# Substitutions in a nanobody against a bacterial NAD(P)H-binding protein

Target, a bacterial NAD(P)H-binding protein (PF13460 domain): MEHLANILANKNTRLLVVGGAGSLYTDESLTTQLFTTPDFPTDYYPIASNAAKGLDVLRKRNDVKWTYVSPAAEFEYDWERKGEYQLAGEVFTVNAEGKSELSYADYAIAMVDEAEKGNHINQRISVLWK

Starting nanobody binder, numbered sequentially along the chain: EVQLVESGGGLVQPGGSLRLSCAASGRTSSILFLGWFRQAPGKGRELVASIKVASGETYYPDSVEGRFTISRDNAKRMVYLQMNSLRAEDTAVYYCAAVALSPERLISHYWGQGTQVTVSS

The two are predicted to dock like this:
């Protein structure tokens, strides 16, 4: 991450990053990330920890136009495109029915929409089905 | 990991009130979402109330908004559904549901066994 940030420093190019869900926070205090909780799946910890380090690097950079996009808790290649997603911020979010689900296809739509129309510059956002 | 047990169902007259309770046990500190669902005979299961633990945000579908209220008592590990102005169409089995962090997956869904609510003269 650091090397990409250095290459893109002071350029008009946007950096859109496929992030992890593990760095999302448990509540609005923004103090405890999911991957640091005792109940976080042990097998996911190395990937979640490394993805969170990448986000920490970007948070220190104001000279790069970055957006870090965290997927839903259940993020599946084989799931169909529904065409309806919602954006959230730093806090881990579920929909009204308690689901945090997203297909790769709808994630890709959210990324293209952010690249074309979005303005979440130097922000981390998250994406899930409605 | 999370166990949910509903109580408080029963027979009630139209226009009456009933309060359902749900006792949560196990890894309750990992719960992110609590909700009440219902299933009428021959119909699918539907959400009637939910609360997001982190924000306290509640949600109600139009069919029950203004009549039903979800609430929590964290100290007692209890979730409640207050049902007012009950109608015959509210007759269903009511289920307590939770979504929690899980050691095997990022989140898991848990359900109680349900409690019957019957609204009839």
């Amino acid at each position: 991450m650091e090397h990409l940030a250095n290459i893109l420093a002071n350029k008009n190019t946007r950096l859109l990053v496929v992030g992890g869900a593990g760095s999302l926070y448990t509540d609005e205090s923004l103090t405890t990330q999911l991957f640091t909780t005792p109940d976080f799946p042990t097998d996911y910890y190395p990937i979640a920890s490394n993805a969170a380090k990448g986000l920490d690097v970007l948070r220190k950079r104001n000279d790069v136009k970055w957006t870090y996009v965290s997927p839903a808790a259940e993020f599946e290649y084989d799931w169909e495109r529904k065409g309806e997603y919602q954006l959230a911020g730093e806090v881990f979010t579920v929909n009204a029915e308690g689901k945090s689900e997203l297909s790769y296809a709808d994630y890709a739509i959210a990324m293209v929409d952010e690249a074309e129309k979005g303005n979440h510059i130097n922000q981390r956002i998250s994406v899930l089905w409605k | 990991e999370v166990q949910l047990v509903e109580s408080g169902g029963g027979l009630v007259q139209p226009g009456g009130s009933l309060r359902l309770s749900c006792a949560a046990s196990g890894r309750t500190s990992s719960i992110l979402f609590l909700g009440w669902f219902r299933q009428a005979p021959g119909k699918g299961r539907e959400l009637v109330a939910s609360i997001k633990v982190a924000s306290g945000e509640t949600y109600y579908p139009d069919s029950v908004e203004g009549r039903f209220t979800i609430s929590r008592d964290n100290a007692k590990r209890m979730v409640y559904l207050q049902m007012n102005s009950l109608r015959a169409e509210d007759t269903a089995v009511y289920y307590c549901a939770a979504v929690a962090l899980s050691p095997e997956r990022l989140i898991s869904h848990y359900w109680g066994q349900g409690t019957q609510v019957t609204v009839s003269s």

All structures and binding effects described here were computed, not measured.

## 1. Val99→Thr

The Val99→Thr variant was predicted to bind more tightly than the starting sequence. In CDR3, valine had rested against target Gly98; the similarly sized threonine hydrogen-bonded to its backbone, plausibly explaining the gain. Binder His109 also gained a hydrogen bond to target Glu74. This variant became the parent sequence.

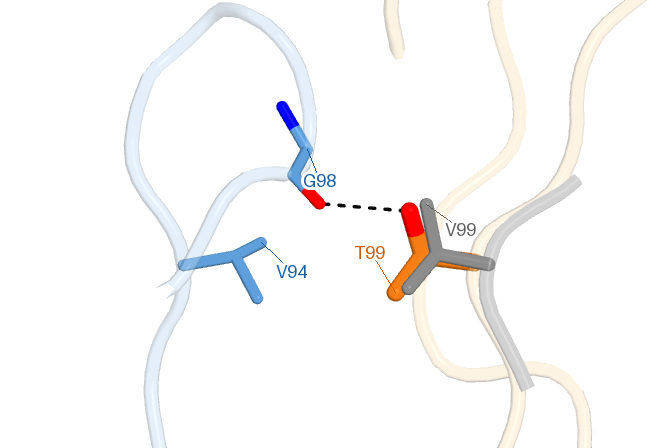
Val99→Thr near target Val94 and Gly98, with the old side chain gray, the new one orange and target residues blue. Throughout, dashed lines are the polar contacts of just the one model drawn; the text follows the consensus of the predictions, so the two can differ.

## 2. Phe33→Thr and Pro103→Ser

Phe33→Thr with Pro103→Ser was expected to weaken binding greatly. No reliable pose emerged. Phe33 (CDR1) had covered target Val94 and Ala96 through Gly98, whereas Pro103 (CDR3) only grazed the target. Lost aromatic bulk or loop rigidity could have been responsible, and both substitutions were discarded.

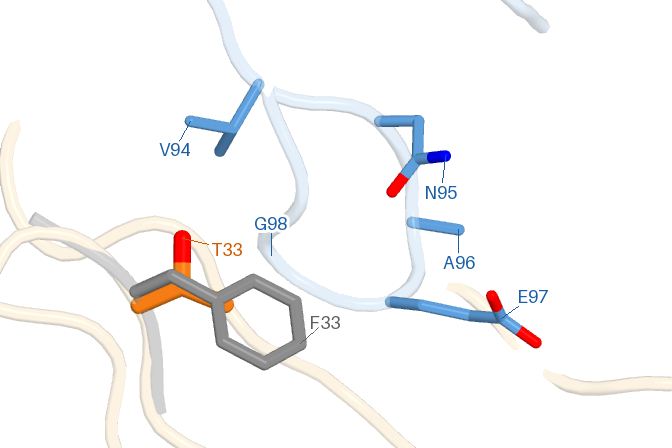
Phe33→Thr beside target Val94 through Gly98.

## 3. Lys52→Arg and Ile107→Val

After Lys52→Arg and Ile107→Val, the modelled binder held the target more tightly than the parent sequence did. The pose shifted. In CDR2, lysine had hydrogen-bonded to the target's Val94 backbone; arginine, with its branched set of donors, bridged the Thr26 and Phe92 backbones. In CDR3, Val107 kept target Ala73 and exchanged Phe92 for Glu74. Both were carried forward, their contributions unresolved.

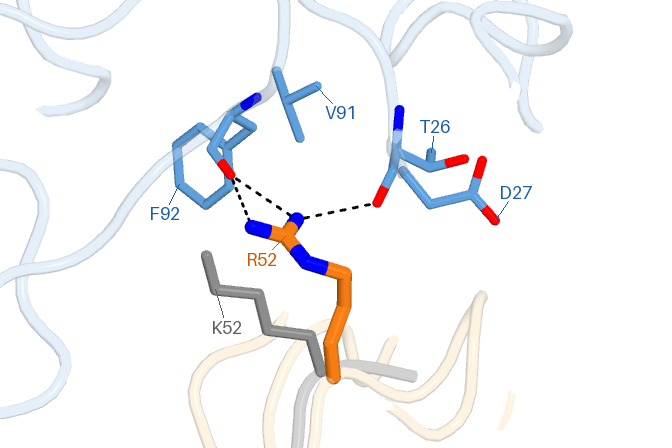
Lys52→Arg near target Thr26 and Phe92, with the old binder superimposed on the new pose.

## 4. Leu32→Thr and Leu106→Phe

For Leu32→Thr with Leu106→Phe, the prediction was weaker binding. Thr32 (CDR1) kept target Phe92 but lost Leu34, while the bulkier Phe106 (CDR3) reached target Ala21 and Leu34 but left Pro41. The pose moved, and hydrogen bonds from binder Arg27 and Ser29 to target Asp39 disappeared, possibly outweighing the new contacts. Neither substitution was kept.

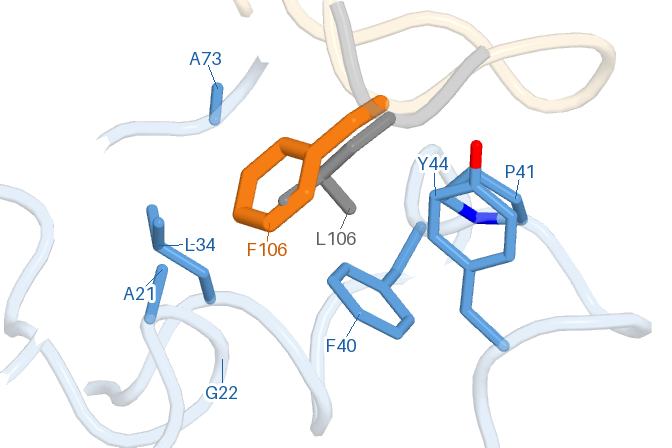
Leu106→Phe among target Ala21, Leu34, Phe40, Pro41 and Tyr44.

## 5. Phe33→Leu and Leu101→Tyr

Combining Phe33→Leu and Leu101→Tyr sharply lowered predicted affinity. Leu33 still touched target Phe92 and Val94. Tyr101 (CDR3) kept leucine's contacts with target Asp39 and Phe40 and added hydrogen bonds to Thr37 and the Leu34 backbone. However, binder Arg27 lost its salt bridge to target Asp39. The cause was not isolated, and the pair was dropped.

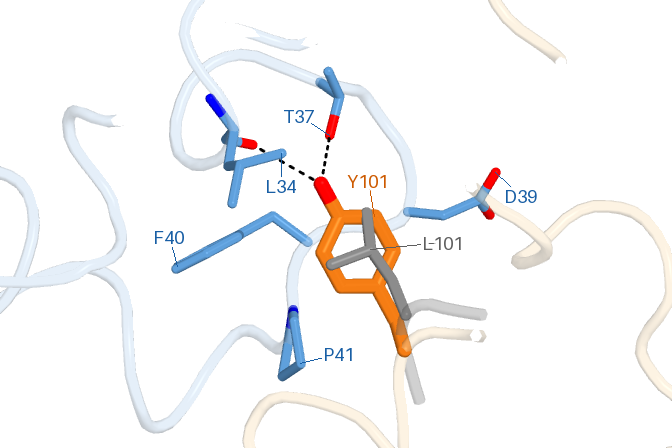
Leu101→Tyr near target Leu34, Thr37, Asp39 and Phe40.

## 6. Leu101→Phe

The Leu101→Phe variant was predicted to bind about as tightly as the parent sequence. The ring extended leucine's contacts with target Asp39 and Phe40 to Leu34 and Pro41. This largely nonpolar patch apparently accommodated either side chain, and the parent sequence was retained.

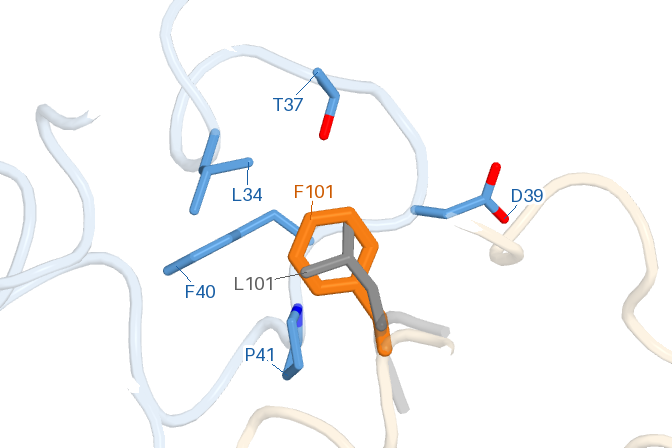
Leu101→Phe beside target Leu34, Asp39, Phe40 and Pro41.

## 7. Leu32→Phe and Ala54→Asn

Leu32→Phe with Ala54→Asn was expected to weaken binding. Phe32 added a contact with target Thr26, but Asn54 (CDR2) merely brushed target Asp27, where alanine had fitted against both. Binder Arg27 and Ser29 again lost hydrogen bonds to target Asp39, suggesting poor accommodation of the extra bulk. Neither substitution advanced.

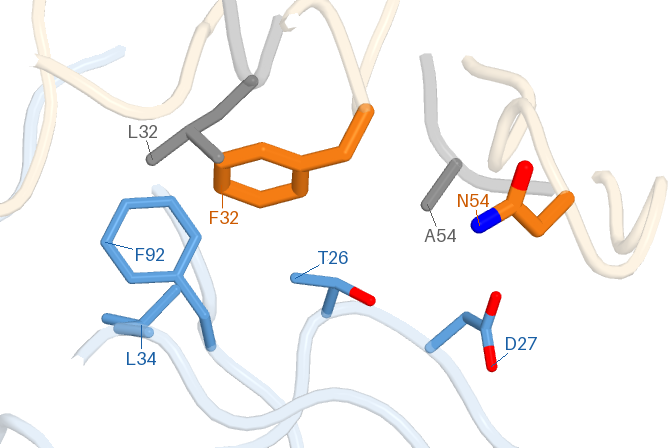
Leu32→Phe and Ala54→Asn near target Thr26, Asp27, Leu34 and Phe92.

## 8. Phe33→Ile and Ala54→Asn

After Phe33→Ile and Ala54→Asn, the modelled binder held the target far more loosely. Ile33 preserved contact with target Phe92 and Val94, and Asn54 hydrogen-bonded to target Thr26, so the contacts explained little. Replacing Phe33 had again accompanied a large decline, hinting that its ring mattered, although it was never changed alone. The pair was rejected.

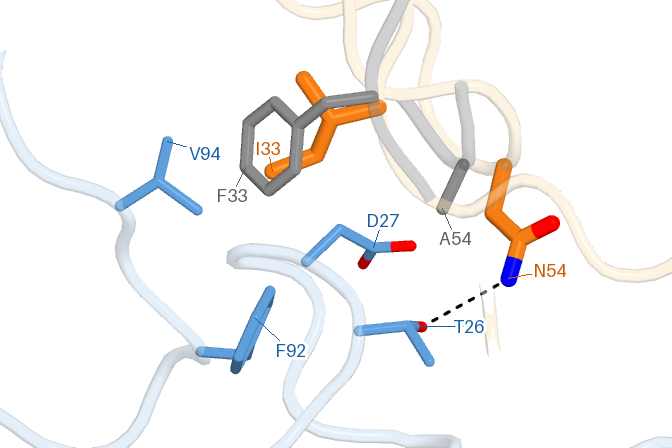
Phe33→Ile and Ala54→Asn near target Thr26, Asp27, Phe92 and Val94.

## 9. Ser29→Leu

For Ser29→Leu, the prediction was much weaker binding. The complex could not be modelled with confidence. Serine in CDR1 had hydrogen-bonded to target Asp39; leucine lacks the hydroxyl and would probably crowd that carboxylate with hydrocarbon. Ser29 was retained.

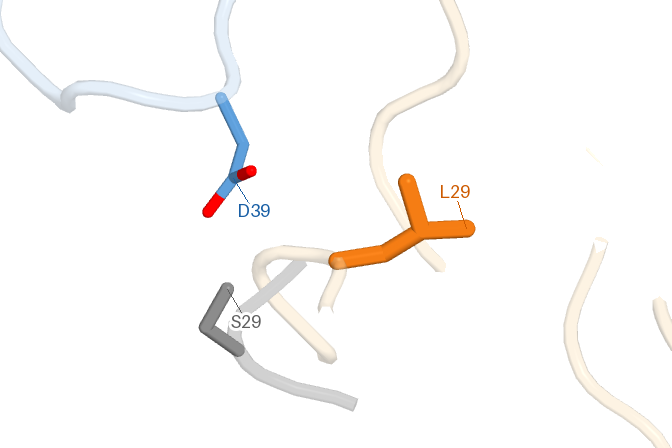
Ser29→Leu near target Asp39, with the variant superimposed on the earlier pose.

## 10. Leu101→Phe and His109→Tyr

Combining Leu101→Phe and His109→Tyr raised predicted affinity above that of the parent sequence. Phe101 made the same contacts as in variant 6. In CDR3, histidine had hydrogen-bonded to target Glu74 and the Gly98 backbone; tyrosine instead lay along target Lys99 and Glu101 and bonded to the Ser100 backbone. Because Phe101 alone had been neutral, Tyr109 probably supplied the gain, perhaps in concert with it. Both entered the parent sequence.

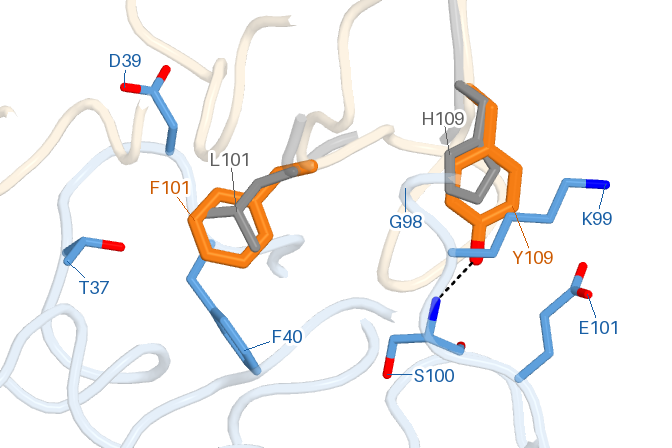
Leu101→Phe and His109→Tyr near target Asp39, Phe40 and Gly98 through Glu101.

## 11. Leu106→Val

The Leu106→Val variant was predicted to bind about as tightly as the parent sequence. The shorter valine lost target Phe40 and Pro41 but kept Tyr44, Ala73 and a backbone hydrogen bond to Glu74. A new hydrogen bond from binder Tyr109 to target Glu101 may have compensated. Leu106 stayed.

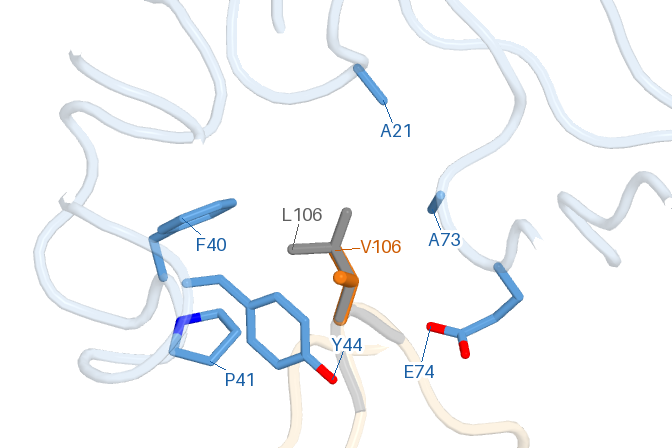
Leu106→Val among target Phe40, Pro41, Tyr44, Ala73 and Glu74.

## 12. Arg52→Phe and Tyr109→Arg

Arg52→Phe with Tyr109→Arg was expected to weaken binding greatly. No dependable pose was found. Phenylalanine could not reproduce arginine's hydrogen bonds to the target backbone, and Arg109 replaced an aromatic ring with positive charge near target Lys99. Either might have been costly, and both were discarded.

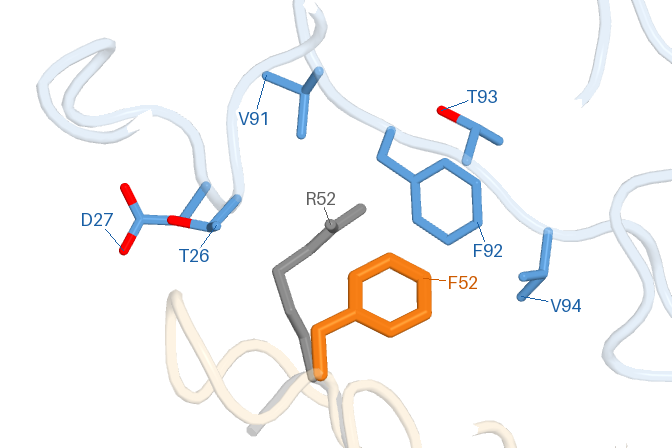
Arg52→Phe near target Thr26, Asp27 and Phe92, with the variant superimposed on the earlier pose.

## 13. Phe101→His

After Phe101→His, the modelled binder held the target far more loosely. Histidine touched target Leu34 and Phe92 but abandoned Asp39, Phe40 and Pro41, while binder Leu106 lost target Pro41 and Tyr44. Since leucine and phenylalanine had performed alike, hydrophobicity seemed more important here than a ring. Phe101 was retained.

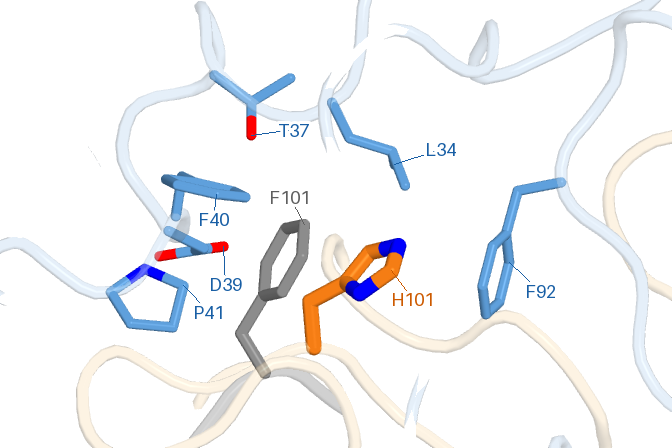
Phe101→His near target Leu34, Asp39, Phe40, Pro41 and Phe92.

## 14. Arg52→Gln and Thr99→Lys

For Arg52→Gln with Thr99→Lys, the prediction was much weaker binding. The binder's placement became uncertain. Glutamine is neutral and may have been too short to bridge the target's Thr26 and Phe92 backbones, while lysine may have been too long for threonine's place against target Gly98. Neither was kept.

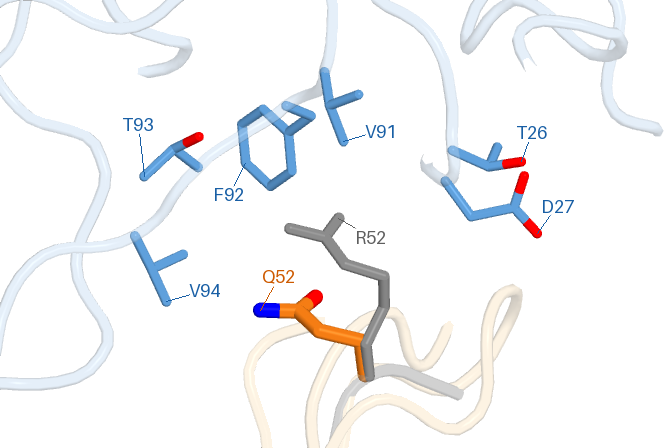
Arg52→Gln near target Thr26, Asp27 and Phe92, with the variant superimposed on the earlier pose.

## 15. Ala54→Lys and Phe101→Ile

Combining Ala54→Lys and Phe101→Ile lowered predicted affinity. Lys54 hydrogen-bonded to target Thr32 but left Thr26. Ile101 gained target Thr37 but lost Phe40 and Pro41, and binder Ser29 lost its bond to target Asp39. Poorer coverage of that loop may have contributed, and the parent sequence stood.

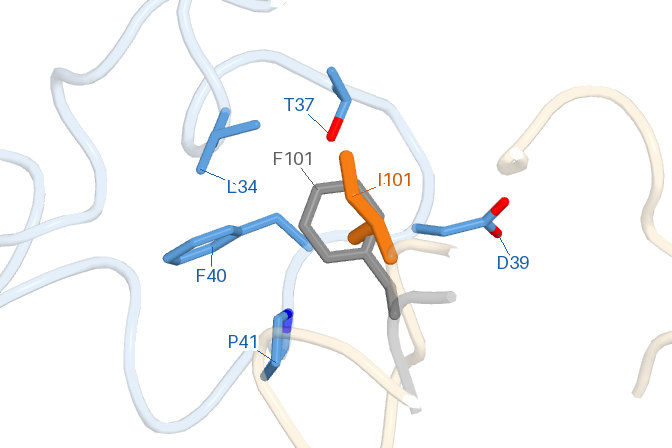
Phe101→Ile beside target Leu34, Thr37, Asp39, Phe40 and Pro41.

## 16. Phe101→Pro and Val107→Thr

The variant with Phe101→Pro and Val107→Thr was predicted to bind less tightly than the parent sequence. Of phenylalanine's target partners, proline kept only Asp39. Thr107 added a hydrogen bond to target Glu74, which perhaps could not offset the lost nonpolar contact. Neither substitution was adopted.

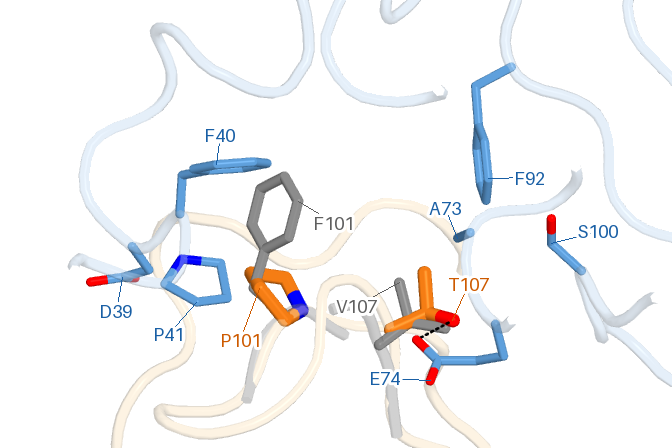
Phe101→Pro and Val107→Thr near target Asp39, Phe40, Pro41, Ala73 and Glu74.

## Final design and target preferences

Variant 10 was the best overall, carrying Lys52→Arg, Val99→Thr, Leu101→Phe, Ile107→Val and His109→Tyr. It was predicted to bind far more tightly than the starting nanobody, with a confidently modelled interface.

Final sequence: EVQLVESGGGLVQPGGSLRLSCAASGRTSSILFLGWFRQAPGKGRELVASIRVASGETYYPDSVEGRFTISRDNAKRMVYLQMNSLRAEDTAVYYCAATAFSPERLVSYYWGQGTQVTVSS

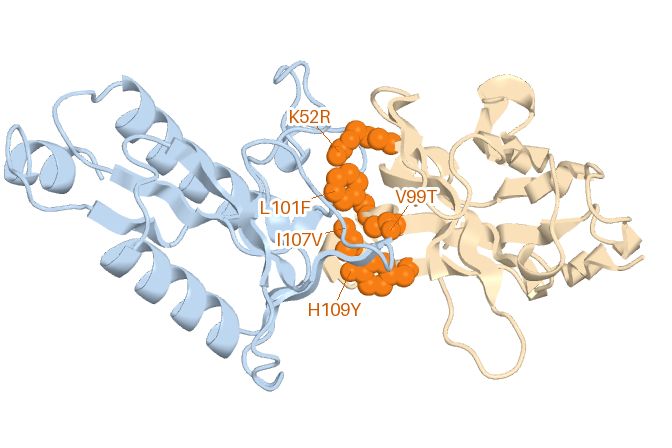
The final complex, with the target pale blue, the binder pale orange and side chains differing from the start as orange spheres.

The predictions favored well-placed hydrogen-bond donors: binder Ser29 at target Asp39, Thr99 at the target's Gly98 backbone, and Arg52 between its Thr26 and Phe92 backbones. Binder Tyr109 suited the target strand from Lys99 to Glu101, while binder Arg105 and the backbones of residues 106 and 107 engaged target Glu74.

The favored nonpolar side chains were phenylalanine or leucine at binder position 101 against target Asp39 and Phe40, and leucine or valine at 106 against target Tyr44 and Ala73. Paired substitutions more tentatively supported keeping binder Leu32 and Phe33 against target Phe92, and a small Ala54 beside target Thr26 and Asp27.

The clearest choices to avoid were leucine at binder position 29 and histidine at 101. Replacing binder Phe33, or Arg52 once installed, also accompanied large predicted losses, though only in pairs. Added hydrogen bonds did not ensure a predicted gain, particularly when contacts with the target's Asp39–Pro41 loop were lost.